# Side-chain replacements in a minibinder against a MutT/NUDIX family protein

The target is a MutT/NUDIX family protein from Streptococcaceae, possibly a single domain of it. The binding site combines strands and loops, with aromatic side chains and prolines set among polar and charged groups.

Target sequence: MADYIKWLRSKVGHQQIITVALVAFLENENGEVLLQKRMDSGLWDLPGGCLELGETLEEALRREVYEETGSNDFEILKQFATYNWGDFSYPNGDKVQPIDICYVCKISKKSIDLEYQDEETKALAWVNLKTDNKPLFNPKMQQAINDYLKMEV

Starting minibinder, 89 residues: ELLEDYFDSKEQFEKALKKAEEVIKALEEGDYAEAYRIIMQFATSLPNSKNSEGFEEVIKELAKEKSPEMAKIFEDFVEKWFDGNERLQ

Modelled complex:
Amino acid sequence: MADYIKWLRSKVGHQQIITVALVAFLENENGEVLLQKRMDSGLWDLPGGCLELGETLEEALRREVYEETGSNDFEILKQFATYNWGDFSYPNGDKVQPIDICYVCKISKKSIDLEYQDEETKALAWVNLKTDNKPLFNPKMQQAINDYLKMEV
Amino acid sequence: ELLEDYFDSKEQFEKALKKAEEVIKALEEGDYAEAYRIIMQFATSLPNSKNSEGFEEVIKELAKEKSPEMAKIFEDFVEKWFDGNERLQ
């Protein structure tokens, strides 16, 4: 499995790096958004993941959504926000400055098998973000959710 | 000492200490997913890497103070659960 960040860490160790991740707000016909429950923490995330070398941003978004859901049957409507979350240090000493680029996407509810599993995903769920709060893996993503919801006014 | 090296205020340090105690309790109970959750949610709430590094140092010191066994448990937990931090997503 190719992994740019793993390769970069092999060269720079724990030094500060910038990461770029693509994040999908996959909205169905009922206005629900797909969330994934992570296997490692039991906390919830938007589908997404880091840019690999040689990919366009949309290619990376499609790859990550496919890896996490088994589906490529969705439409990318727009890039709505870019977040620079600032410096962060993991307990193993890895230092990062994460950049998240968020997209509005449309997908039919039937295009997702909620029983889809992979080694990173414990569960998938359709969530009404206006009424439901899931404990997020990255609490800073609540800002992106709030910004997403404001666009519907 | 940890306060001056890693934190921006006494209040920030005291919050980190309280959260570190919660992490140690979760590890004592064998609830590693809860320990991971507490660490990630609190560490990402901090404004910079100096503060998050300080938080992990507070946890290390509390674990050592508790016992050599707890210090080893935390060390093994970090190795297993934070290997391959490629993204926050």

At the start, binder helix 3 lies against target D40, S41, L43, F88, Y90 and F137. Helix 4 runs beside target D87 to P91, while helix 5 and the binder's tail meet target Y90 to N92. Nothing here is measured: every structure is predicted, and every effect on binding is a computed judgment of that structure's interface. Each step makes replacements in the template, the best binder so far, and is compared with it.

## Step 1: N85→Y

N85→Y comes out behind in the prediction, so the template stays. In the binder's tail, N85 rests on target Y90 and hydrogen-bonds to target N92. Tyrosine finds no stable partner and the binder shifts, which suggests that a small amide fits here better than a bulky ring.

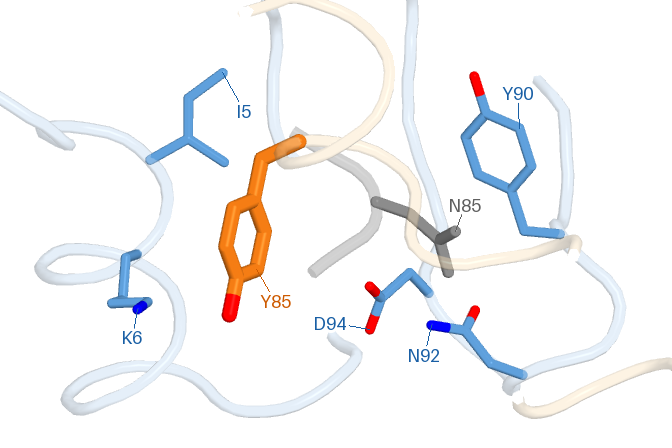
N85→Y near target Y90, N92 and D94, with the old side chain gray, the new one orange and target residues blue. Only one of the repeated predictions is pictured each time, with dashes for its possible hydrogen bonds; the description keeps to bonds found in a majority of the models.

## Step 2: E53→N

With E53→N, the design falls far behind and is set aside. E53, on binder helix 4, forms a salt bridge with target K95. Asparagine is shorter and uncharged, and the variant has no reliable predicted placement, plausibly because that attraction is gone.

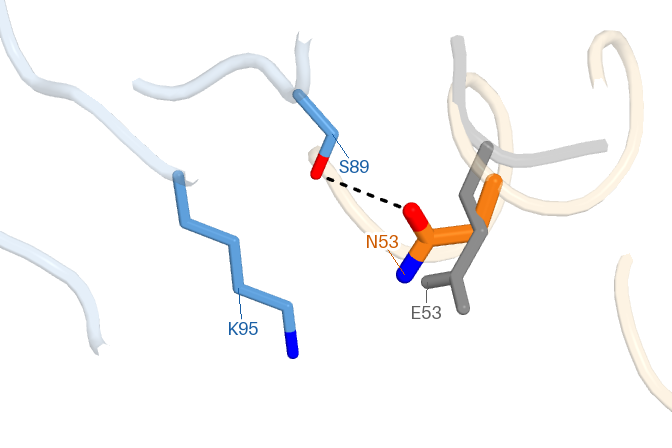
E53→N beside target S89 and K95.

## Step 3: S49→K

The prediction puts S49→K far behind, and serine stays. This small helix 4 residue nestles against target D87, F88 and S89. With lysine, the binding arrangement becomes uncertain; a long, charged chain may simply lack room.

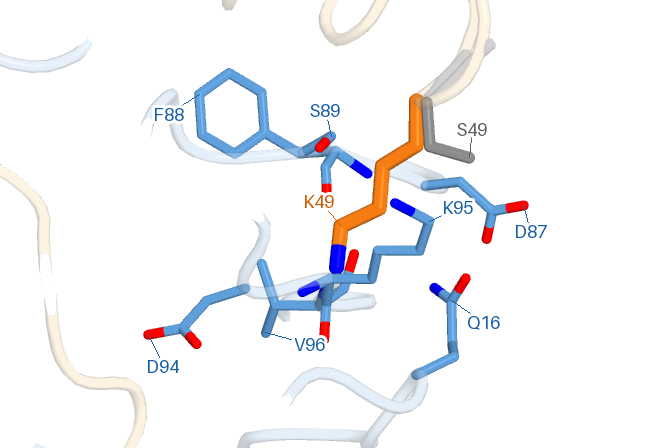
S49→K laid onto the template's pose, near target D87, F88, S89 and K95.

## Step 4: F82→V/E86→V

F82→V/E86→V trails the template by a wide margin and is dropped. In the tail, binder F82 covers target Y90, P91 and N92, and its backbone hydrogen-bonds to that asparagine. Binder E86 has no lasting contact. The variant cannot be placed with confidence. Loss of the ring is the likelier cause, although this step cannot separate the replacements.

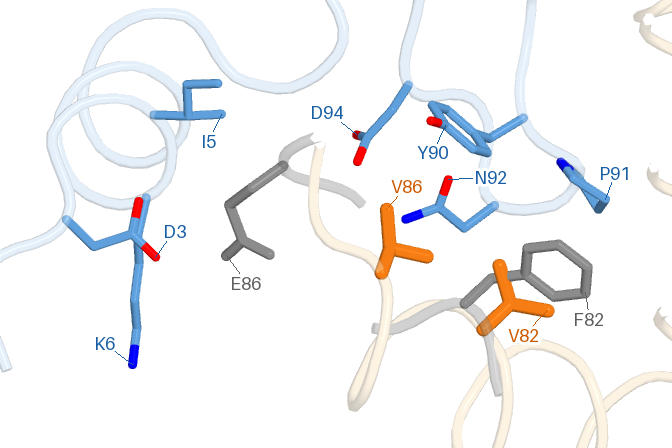
F82→V/E86→V laid onto the template's pose, near target I5, Y90, P91 and N92.

## Step 5: Y36→R

Y36→R lands far behind in the prediction and is not kept. From helix 3, the tyrosine lies against target D40, S41 and F137. Arginine could in principle pair with the aspartate, yet no dependable complex emerges. The ring's flat surface seems more useful here than a positive charge.

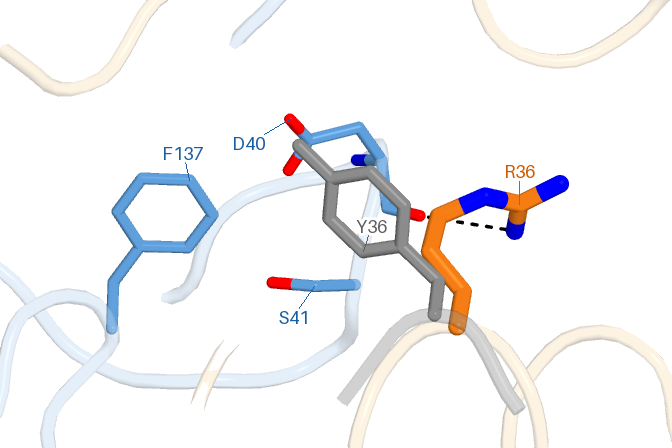
Y36→R beside target D40, S41 and F137.

## Step 6: N85→W

The template stays ahead of N85→W. Where asparagine meets target Y90 and N92, tryptophan leaves the binder's position unresolved. As with tyrosine, a large aromatic appears to be a poor substitute for a compact hydrogen-bonding group.

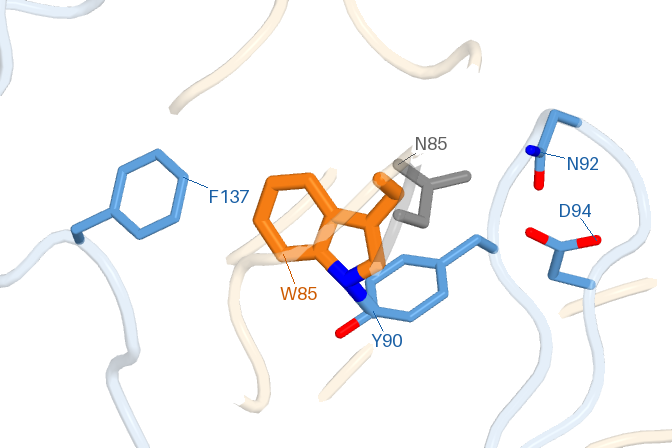
N85→W near target Y90, N92, D94 and F137.

## Step 7: Q41→I/E56→M

Q41→I/E56→M comes out about level, leaving the template unchanged. On helix 3, isoleucine still touches target P139 but cannot make glutamine's hydrogen bond to the backbone of target L136. On helix 4, methionine rests on target P91 as glutamate does. Packing elsewhere is both gained and lost, so the changes may offset one another.

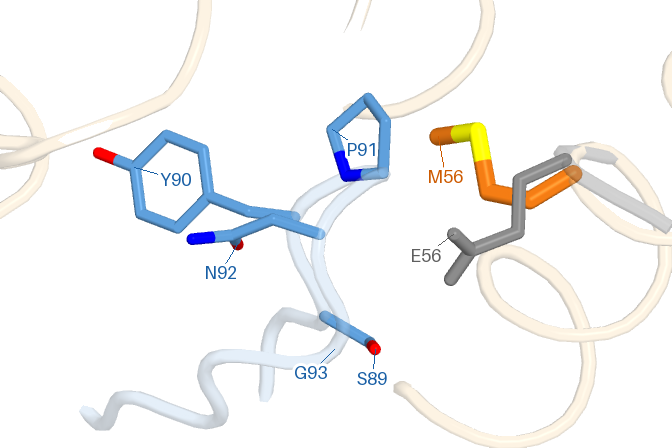
E56→M beside target S89, Y90, P91 and N92.

## Step 8: N48→Y/W81→N

Together, N48→Y/W81→N put the design far behind, and neither is retained. Binder N48 only grazes target D87, whereas W81 on helix 5 leans on target D40. The variant yields no trustworthy pose. Added bulk at one position, lost bulk at the other, or both could be responsible.

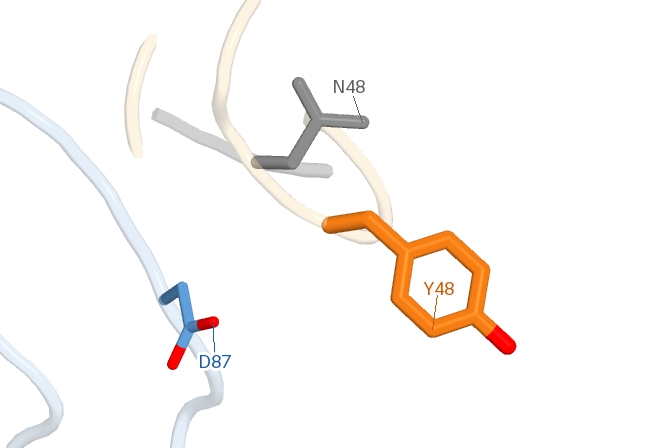
N48→Y beside target D87.

## Step 9: W81→K

W81→K finishes behind in the prediction, so tryptophan remains. Despite its opposite charge, lysine hardly reaches target D40, and binder Y36 loses contact with target F137. The broad indole ring may help support the packing around it.

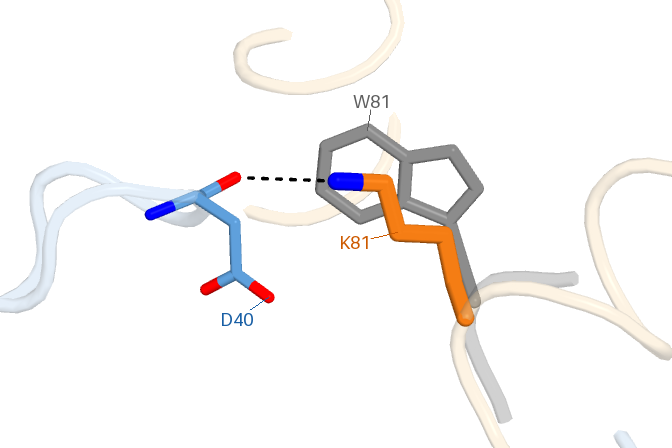
W81→K beside target D40.

## Step 10: A33→Q/Q89→V

A33→Q/Q89→V comes out ahead and becomes the template. On helix 3, alanine only brushes target D40 and S41; glutamine reaches far enough to hydrogen-bond to the backbone of target M39 and rest on S41. At the binder's C-terminus, a glutamine skimming target G48 and G49 gives way to a valine seated against target D100 and M141.

Elsewhere, binder L46 and R87 gain hydrogen bonds to target K140 and G48, respectively, while binder W81 leaves target D40. Both replacements firm up marginal contacts, and neither can take the credit alone.

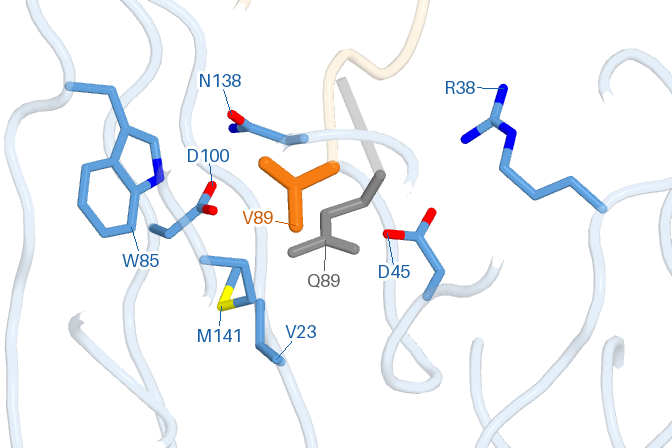
Q89→V near target V23, D100, N138 and M141.

## Step 11: F82→L

F82→L drops far behind the new template and is discarded. Leucine is hydrophobic too, but without phenylalanine over target Y90, P91 and N92, the prediction settles on no convincing complex. Along with step 4, this points to a need for the ring itself, since aromatic faces pack well against proline.

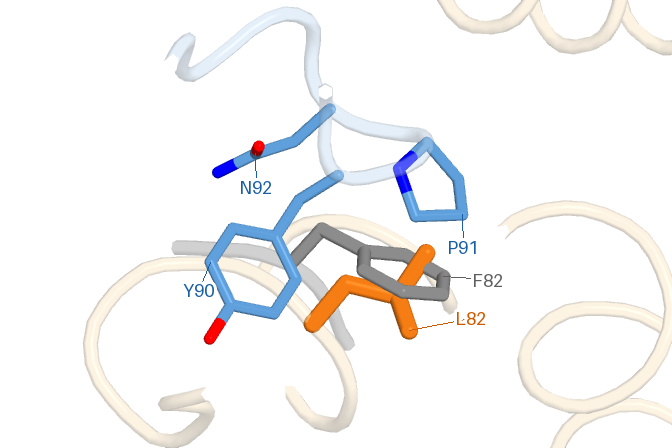
F82→L beside target Y90, P91 and N92.

## Step 12: S52→N/R87→V

The prediction places S52→N/R87→V ahead, and both replacements carry forward. On helix 4, asparagine keeps serine's contact with target F88 and its hydrogen bond to the backbone of target S89, and adds packing against that residue.

In the tail, arginine forms salt bridges with target D45 and E68 and hydrogen bonds to the backbone of target L46 and G48, but sits near the like-charged target R38. Valine trades all this for packing against target I5 and C50. Buried charges pay a price for shedding water, so the trade may be favorable, though its share of the gain is unknown.

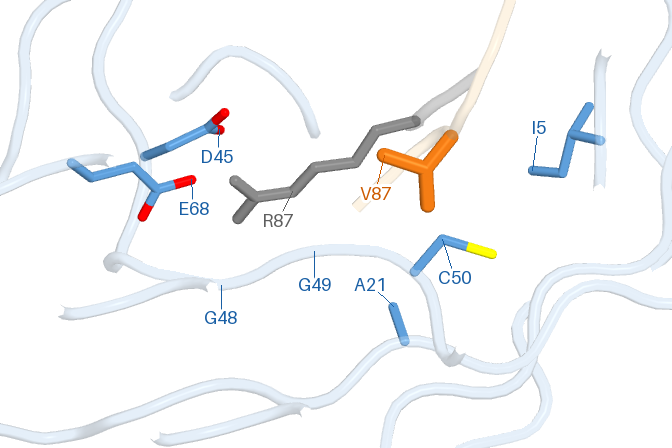
R87→V among target I5, D45, G48, C50 and E68.

## Step 13: E56→Y

E56→Y moves ahead in the prediction and joins the template. Glutamate touches only target P91, whereas tyrosine lies along target S89, Y90 and P91 and hydrogen-bonds to the S89 backbone. Binder E53 also gains a hydrogen bond to target S89. Methionine in step 7 meets only the proline, so a broad ring with a polar tip probably offers more than hydrophobicity alone.

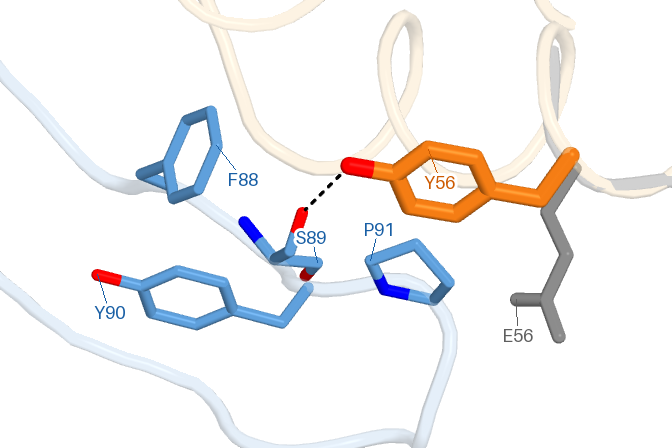
E56→Y beside target F88, S89, Y90 and P91.

## Step 14: Q33→N/Y36→K

Q33→N/Y36→K comes out behind, and the template holds. The shorter amide hydrogen-bonds to the backbone of target D40 instead of M39. Lysine forms a salt bridge with target D40 but gives up tyrosine's contact with target S41. Farther away, binder F82 loses target Y90, and binder N85 loses its hydrogen bond to target N92. Either replacement could be responsible, although step 5 also argues for keeping the tyrosine.

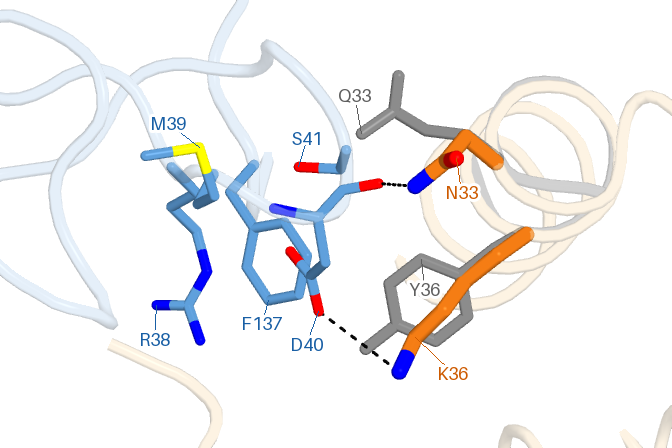
Q33→N/Y36→K near target M39, D40 and S41.

## Step 15: R37→A

With R37→A, the design pulls ahead and becomes the template. On helix 3, alanine touches target S41 and L43 just as arginine does, so these contacts do not explain the gain. A smaller side chain may let the helix settle, as binder Q33 picks up packing against target S41, and binder Q41 against target P139.

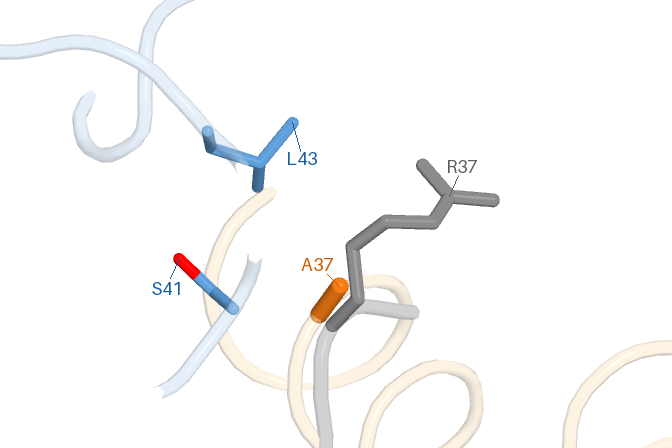
R37→A beside target S41 and L43.

## The resulting design

The best design carries A33→Q/R37→A/S52→N/E56→Y/R87→V/Q89→V. It comes out far ahead of the start in the prediction, with a confidently modelled interface.

Final sequence: ELLEDYFDSKEQFEKALKKAEEVIKALEEGDYQEAYAIIMQFATSLPNSKNNEGFYEVIKELAKEKSPEMAKIFEDFVEKWFDGNEVLV

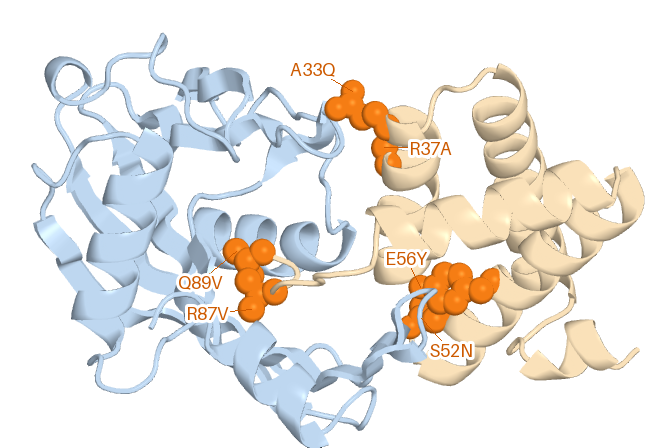
The final complex, with the target pale blue, the binder pale orange and side chains that differ from the start as orange spheres.

## What this target wants from a binder

The predictions favor close coverage of target F88 to N92. On the binder, that means aromatic rings at 56 and 82, a small serine at 49 and a compact amide at 85. Glutamate is preferred to asparagine at binder position 53. Binder M40, T44 and L88 also pack against this stretch, but are untested.

Against target M39 to L43, the favored binder has tyrosine at 36, alanine at 37 and glutamine at 33. In its tail, valines at 87 and 89 end up against target A21, V23, G49 and C50, suggesting a preference for compact hydrophobic groups. Support for these valines, and for binder Q33 and N52, comes only from paired replacements.

The predictions disfavor large aromatics at binder position 85, aliphatic substitutes at 82, and long positive side chains at 36, 37, 49 and 81. A nearby acidic target residue is not enough reason to trade a well-fitting side chain for a positive charge.